A leucine on a β-strand marks the middle of this site, with helices on one side and a proline-bearing loop on the other. The target is a phage antirepressor N-terminal domain-containing protein from Gammaproteobacteria, possibly a single domain of it.

Target sequence: MMTVPFHGDSLYVVNHNGEPYVPMKPIVEGVGLDWKTQYRKLKQRLNSCMVEMTIQLPGDTQRRPVICLALRKLAGWLQTISPNKVKLKIRDKVIQYQEEC

Starting minibinder, 85 residues: SLEEYSKFGVIFLIEPDKNGNLTAIGMTTKAETKEEKIRMLKIFLKAMKALYKELKENGASDNNIYIVRAAIELLKIFIEFLENN

This is the structural model for those sequences.
């Protein structure tokens, strides 16, 4: 089993038009991945479930654009970055959450 | 009670908008090992479930209840991810 390091210390959920969204850069970097690469992949596969919000997160000195993913899609994304070890448990739950975007 | 978690991490509520609705919930931890981070996230989950029950019982706005519920879902997802990876 490959261990995924958790370098990021922050998780956020943000309200966008009554739906929960998750700032993704802290999560991507927190699991040791390159944000620019993962942002491109997110746009390819999940663009319709992403929004850009201008917000100031704790620790930031100014408001800035923050790319957020709909919470209902997070488990599916996490499954795609898990290197070949967690076969199906998270994926089954993600399929149920991904019924309509 | 939220200050009691400062030893291992912090839960913070981002300021309400003009209508008193929470716009975000954030959670941080200084835990260093994966096992410590999982333990702290489970503590956060218990705290959010308690907050959810309190908000429901006191008739909080649907929006505030929903964002707390969303924080609970986020915590469950990430805990399961860390436990399996």
């Amino acid at each position: 089993m490959m261990t995924v390091p958790f370098h990021g210390d922050s998780l956020y959920v943000v309200n966008h038009n009554g739906e929960p969204y998750v700032p993704m850069k802290p999560i991507v970097e927190g699991v040791g991945l390159d944000w620019k690469t993962q942002y491109r992949k997110l746009k390819q596969r999940l663009n319709s479930c992403m929004v850009e919000m201008t917000i100031q997160l704790p620790g930031d000195t100014q408001r800035r654009p923050v790319i957020c993913l709909a919470l209902r899609k997070l488990a599916g994304w996490l499954q795609t970055i898990s290197p070949n070890k967690v076969k199906l448990k998270i994926r089954d739950k993600v399929i149920q959450y991904q019924e309509e975007c | 009670s939220l200050e009691e978690y400062s030893k291992f991490g912090v839960i913070f509520l981002i300021e309400p908008d003009k209508n008193g609705n929470l716009t975000a919930i954030g959670m941080t931890t200084k835990a260093e090992t994966k096992e410590e981070k999982i333990r702290m996230l489970k503590i956060f989950l218990k705290a959010m479930k308690a907050l959810y029950k309190e908000l429901k019982e006191n008739g909080a706005s649907d929006n505030n209840i929903y964002i707390v519920r969303a924080a609970i879902e986020l915590l469950k997802i990430f805990i399961e991810f860390l436990e399996n990876n």

The binder pairs its third strand with the target strand carrying that leucine, L11, and lays its second helix against the target's helices. All structures and binding outcomes here are computed, not measured. Each step is compared with the template, the best design up to that point.

## Step 1: M27V+L41Y

Once M27V+L41Y is introduced, the predicted interaction strengthens greatly. On strand 3, V27 keeps the backbone hydrogen bond to target L11 but gives up methionine's packing against it. From helix 1, Y41 now rests on L11, which the old leucine only grazed. Neither substitution can be credited alone, and both enter the template.

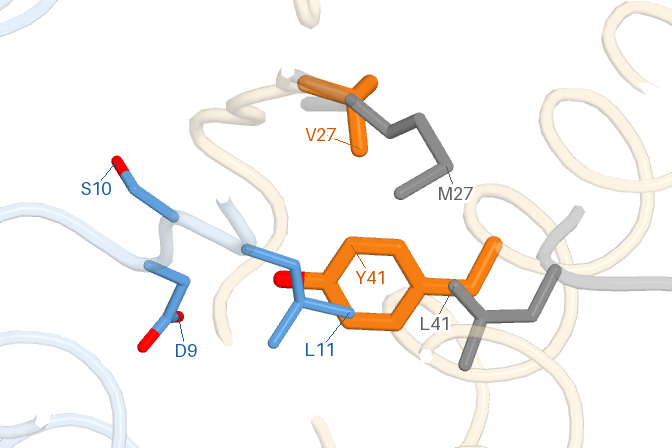
M27V+L41Y beside target D9, S10 and L11, with old side chains gray, new ones orange and target residues blue. Only one of the repeated predictions is pictured each time, with dashes for its possible hydrogen bonds; the description keeps to bonds found in a majority of the models.

## Step 2: K30F

K30F improves modelled target engagement. The loop lysine has no stable partner, whereas phenylalanine lies against target F6 and G8, and binder Y41 gains a hydrogen bond to the target D9 backbone. Covering this edge of the site plausibly helps. K30F is carried forward.

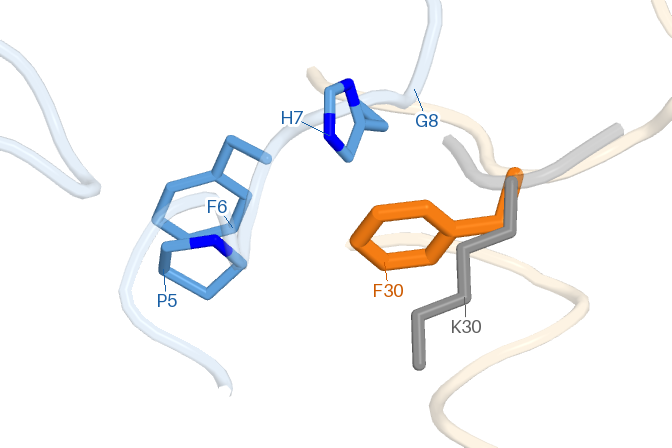
K30F near target F6, H7 and G8, with the old binder laid onto the new pose.

## Step 3: Y66M

With Y66M, binding is expected to decrease sharply. Y66 on helix 2 sits against target P20, and the variant cannot be placed reliably on the target. A flat ring probably suits proline better than a flexible chain does. Y66 stays.

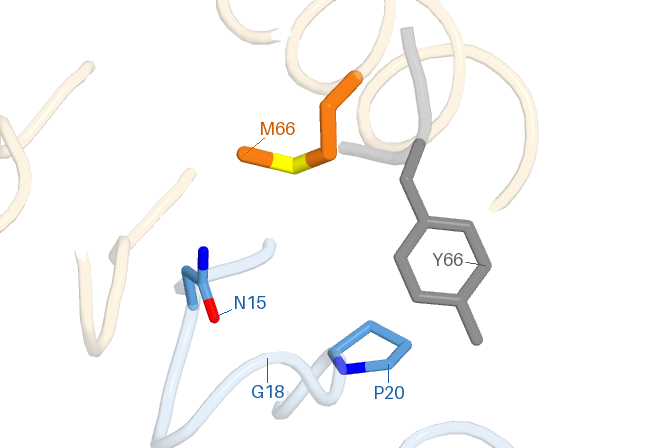
Y66M near target N15, G18 and P20, with the variant laid onto the earlier design's pose.

## Step 4: F12H

In the modelled complex, the F12H variant binds far more favorably. On strand 2, histidine retains phenylalanine's contact with target P58 and adds target Y12. Binder I14 also reaches target Y12 and I55, and binder E15 meets I55. The smaller, more polar ring may let this flank settle closer. F12H joins the template.

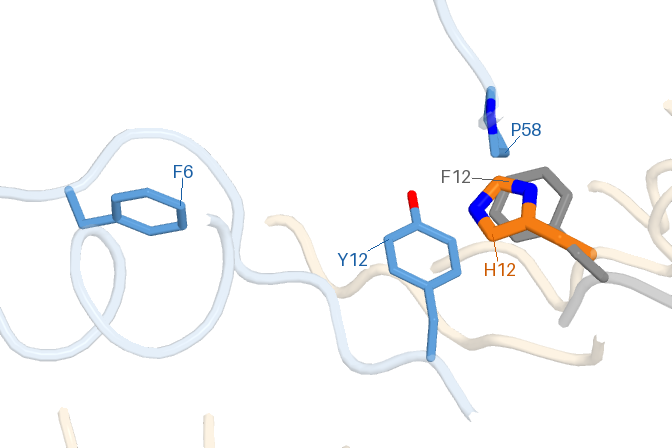
F12H with target F6, Y12 and P58.

## Step 5: V27N

Once V27N is introduced, the predicted interaction weakens greatly. The backbone bond to target L11 survives, but the binder shifts, and its I14 and E15 lose the packing gained in step 4. Polar asparagine is a poorer strand former than valine, which may unsettle the pairing. V27 is retained.

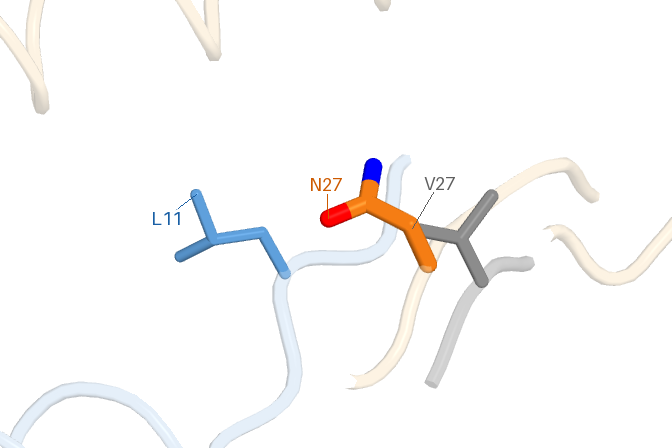
V27N beside target L11.

## Step 6: F78Y

F78Y leaves predicted engagement comparable to the template's. This helix 2 ring still touches target L11 and V31 but loses target L78, while binder Y41 gains hydrogen bonds to target D9. These changes may offset each other. The template keeps F78.

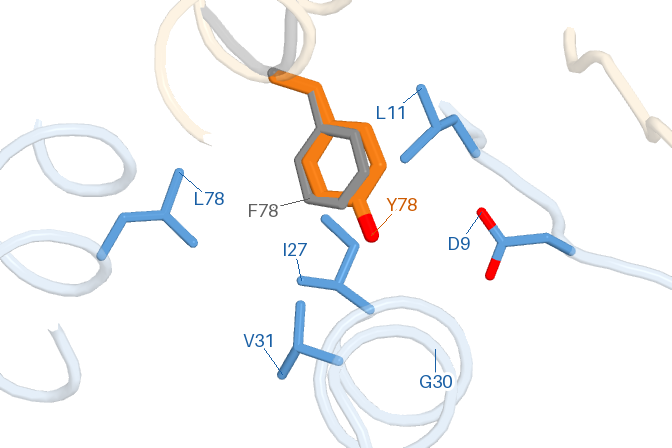
F78Y among target L11, I27, V31 and L78.

## Step 7: T23W

With T23W, binding is expected to decrease. Tryptophan preserves the strand 3 backbone bond to target N15 but loses threonine's contact with target I55. Binder I14 and E15 also leave I55, suggesting that the bulky ring disturbs this cluster. T23 remains.

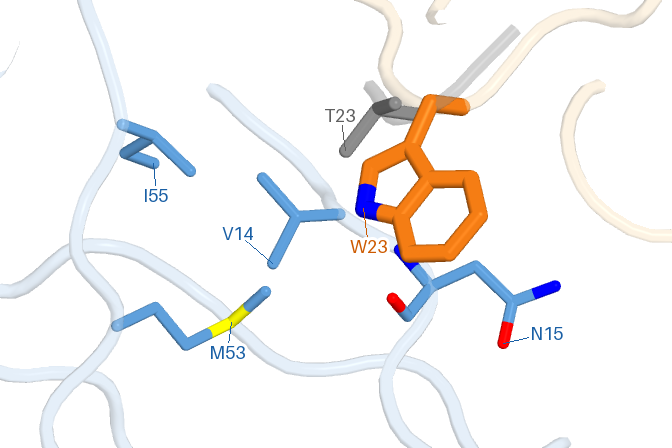
T23W near target V14, N15, M53 and I55.

## Step 8: Y41D

In the model, the Y41D variant binds about as favorably as the template. Aspartate scarcely reaches target L11, but binder K37 gains contact with target F6 and a hydrogen bond to the target D9 backbone. Tyrosine's packing on L11 thus appears dispensable, although Y41 is kept.

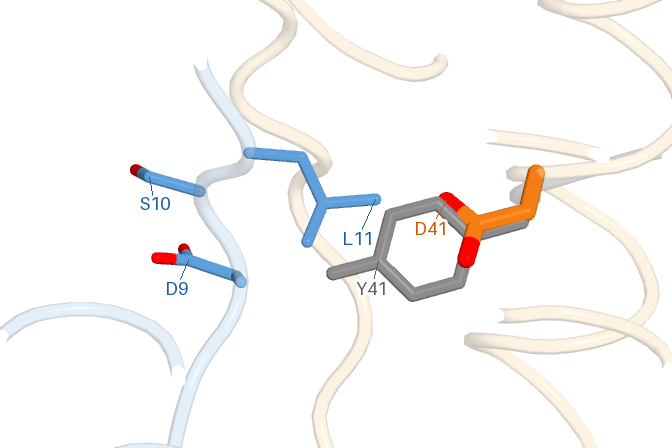
Y41D beside target D9, S10 and L11.

## Step 9: E15D+V27M

Introducing E15D+V27M weakens the predicted interaction. Binder loop residue E15 touches target I55, hydrogen-bonds to the backbone of target Q56 and forms a salt bridge with target R63. Aspartate, one carbon shorter, only brushes the latter two. Binder M27 regains packing against target L11. Lost reach is a plausible cause, but the two effects are not separated, and neither substitution is kept.

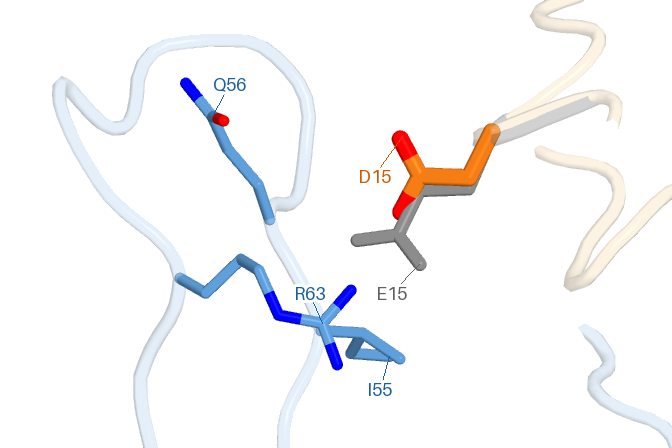
E15D with target I55, Q56 and R63.

## Step 10: V27L+E73K

V27L+E73K reduces modelled engagement. Leucine maintains the backbone bond to target L11, and lysine on helix 2 touches target L71 as glutamate does. Binder H12 parts from target Y12, but that also happens harmlessly in step 8, so the contacts do not explain the decline. The template is unchanged.

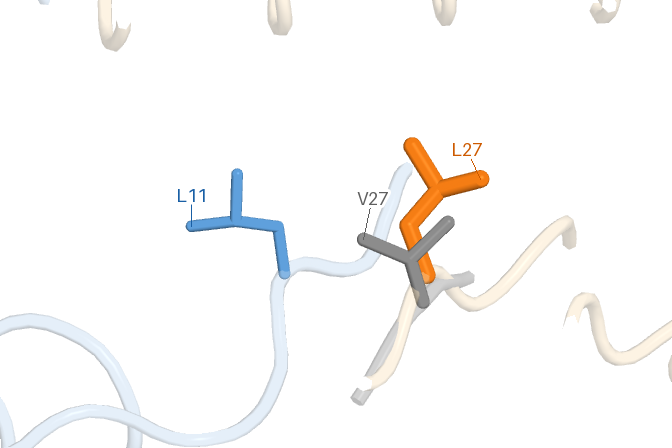
V27L beside target L11.

## Step 11: T29S+I77M

With T29S+I77M, binding is expected to fall. Serine keeps the strand 3 backbone bond to target D9. On helix 2, methionine retains target L74 and A75 and adds target L78 and I90, while binder A70 and E73 lose contacts. Either the longer chain displaces the helix or serine loosens the strand, perhaps both; this remains inference. The pair is set aside.

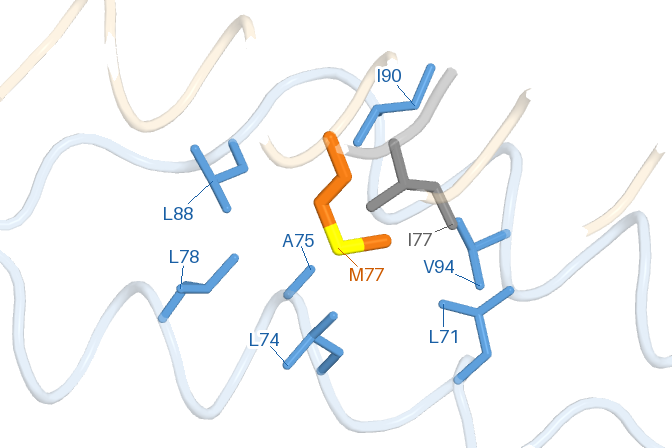
I77M among target L74, A75, L78 and I90.

## Step 12: F30Y

In the computed complex, the F30Y variant binds about as well as the template. In the current template, binder F30 only skims target G8, whereas tyrosine lies against target F6, H7 and G8. The broader contact brings no evident benefit, and F30 stays.

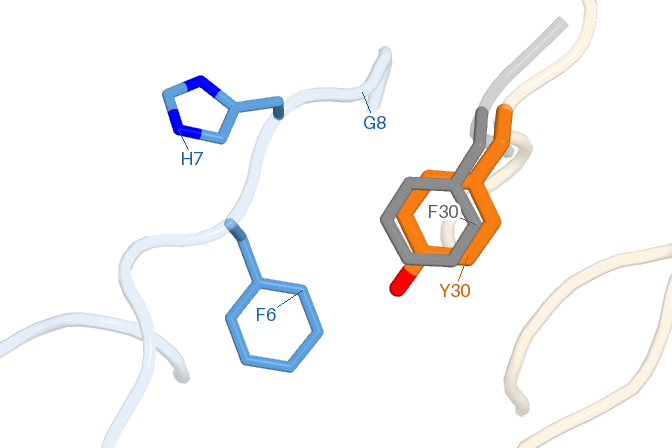
F30Y near target F6, H7 and G8.

## Step 13: F81Y

Once F81Y is introduced, the predicted interaction persists essentially unaltered. Near the end of helix 2, phenylalanine contacts target V31, L78 and I81. Tyrosine keeps only L78, while binder H12 and I67 gain contacts elsewhere. The hydroxyl seems tolerated, but is not adopted.

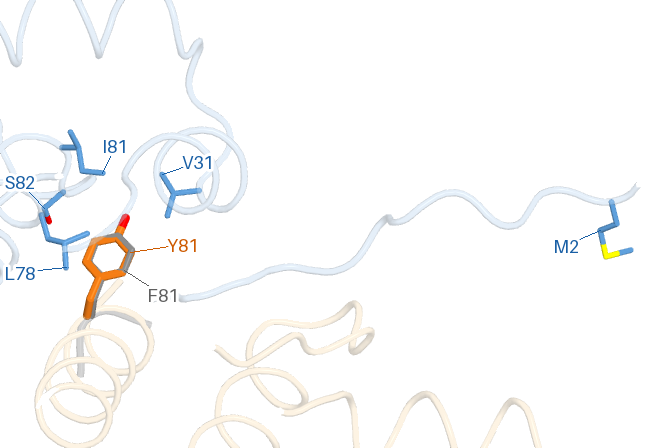
F81Y with target V31, L78, I81 and S82.

## Step 14: F81L

F81L lowers predicted engagement. Like tyrosine, leucine retains only target L78, so that narrowing alone cannot explain the result. Here, binder E73 and I77 also lose target L71 and L74, respectively, suggesting that a large aromatic ring helps seat the helix. F81 is retained.

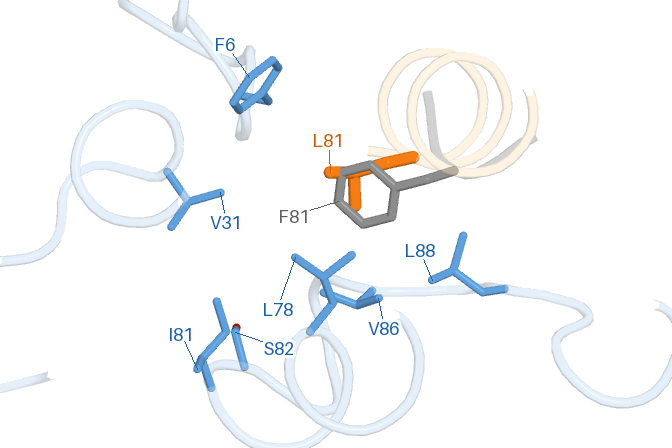
F81L with target F6, V31, L78 and I81.

## Step 15: F30R+E73Q

With F30R+E73Q, binding is expected to stay level. Arginine reaches target F6 from the binder's loop, while glutamine on helix 2 largely withdraws from target L71. Position 30 may not need a ring, although the two substitutions could mask each other. Neither is carried forward.

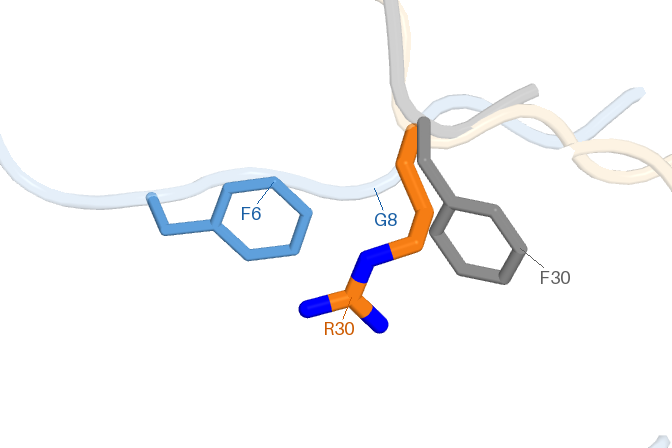
F30R near target F6 and G8.

## Step 16: I25F+Y41M

In the modelled complex, the I25F+Y41M variant binds far less favorably. On strand 3, F25 keeps its backbone bond to target V13 and adds packing there, while binder M41 touches target F6 as well as L11. However, binder H12 loses target Y12, and binder I14 and E15 lose target I55. Since position 41 tolerates aspartate, bulk at position 25 is the likelier cause, though it is not tested alone. The template stands.

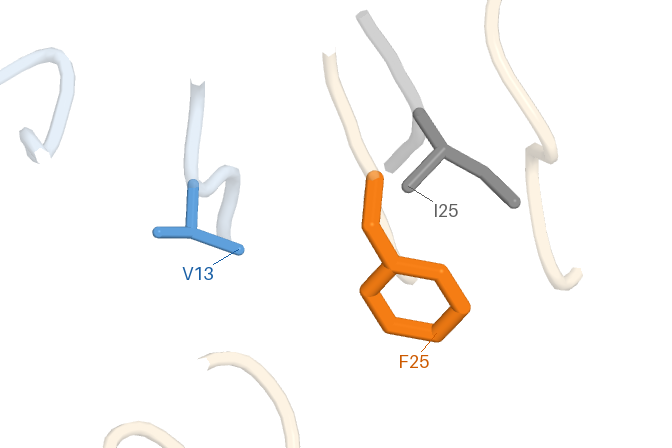
I25F beside target V13.

## The resulting design

The best design is the template from step 4, carrying F12H+M27V+K30F+L41Y, and it is predicted to bind far better than the start.

Final sequence: SLEEYSKFGVIHLIEPDKNGNLTAIGVTTFAETKEEKIRMYKIFLKAMKALYKELKENGASDNNIYIVRAAIELLKIFIEFLENN

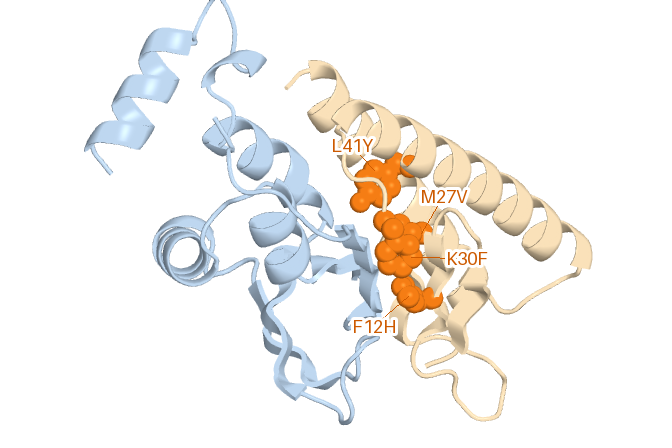
The whole final complex, with the target pale blue, the binder pale orange and side chains that differ from the start as orange spheres.

The predictions favor a binder that pairs with the target's strand, using the backbones of positions 23, 25, 27 and 29 to meet target N15, V13, L11 and D9. Compact β-branched side chains (threonine, isoleucine and valine) appear to suit these positions. Every variant that replaces one fares worse, although only T23W and V27N are tested singly.

On one flank, the models favor histidine over phenylalanine at binder position 12, with I14 and E15 gathered around target I55 and the glutamate long enough to reach target R63. On the other, they favor a largely hydrophobic face on helix 2, with tyrosine at 66 against target P20 and either phenylalanine or tyrosine at 78 and 81. Binder positions 30 and 41 are more permissive, though phenylalanine is preferred to lysine at 30.

Added contacts alone do not ensure better predicted binding. The changes to avoid are bulky rings or asparagine at the binder's pairing positions, aliphatic replacements for its rings at 66 and 81, and substitutions that draw it away from target I55.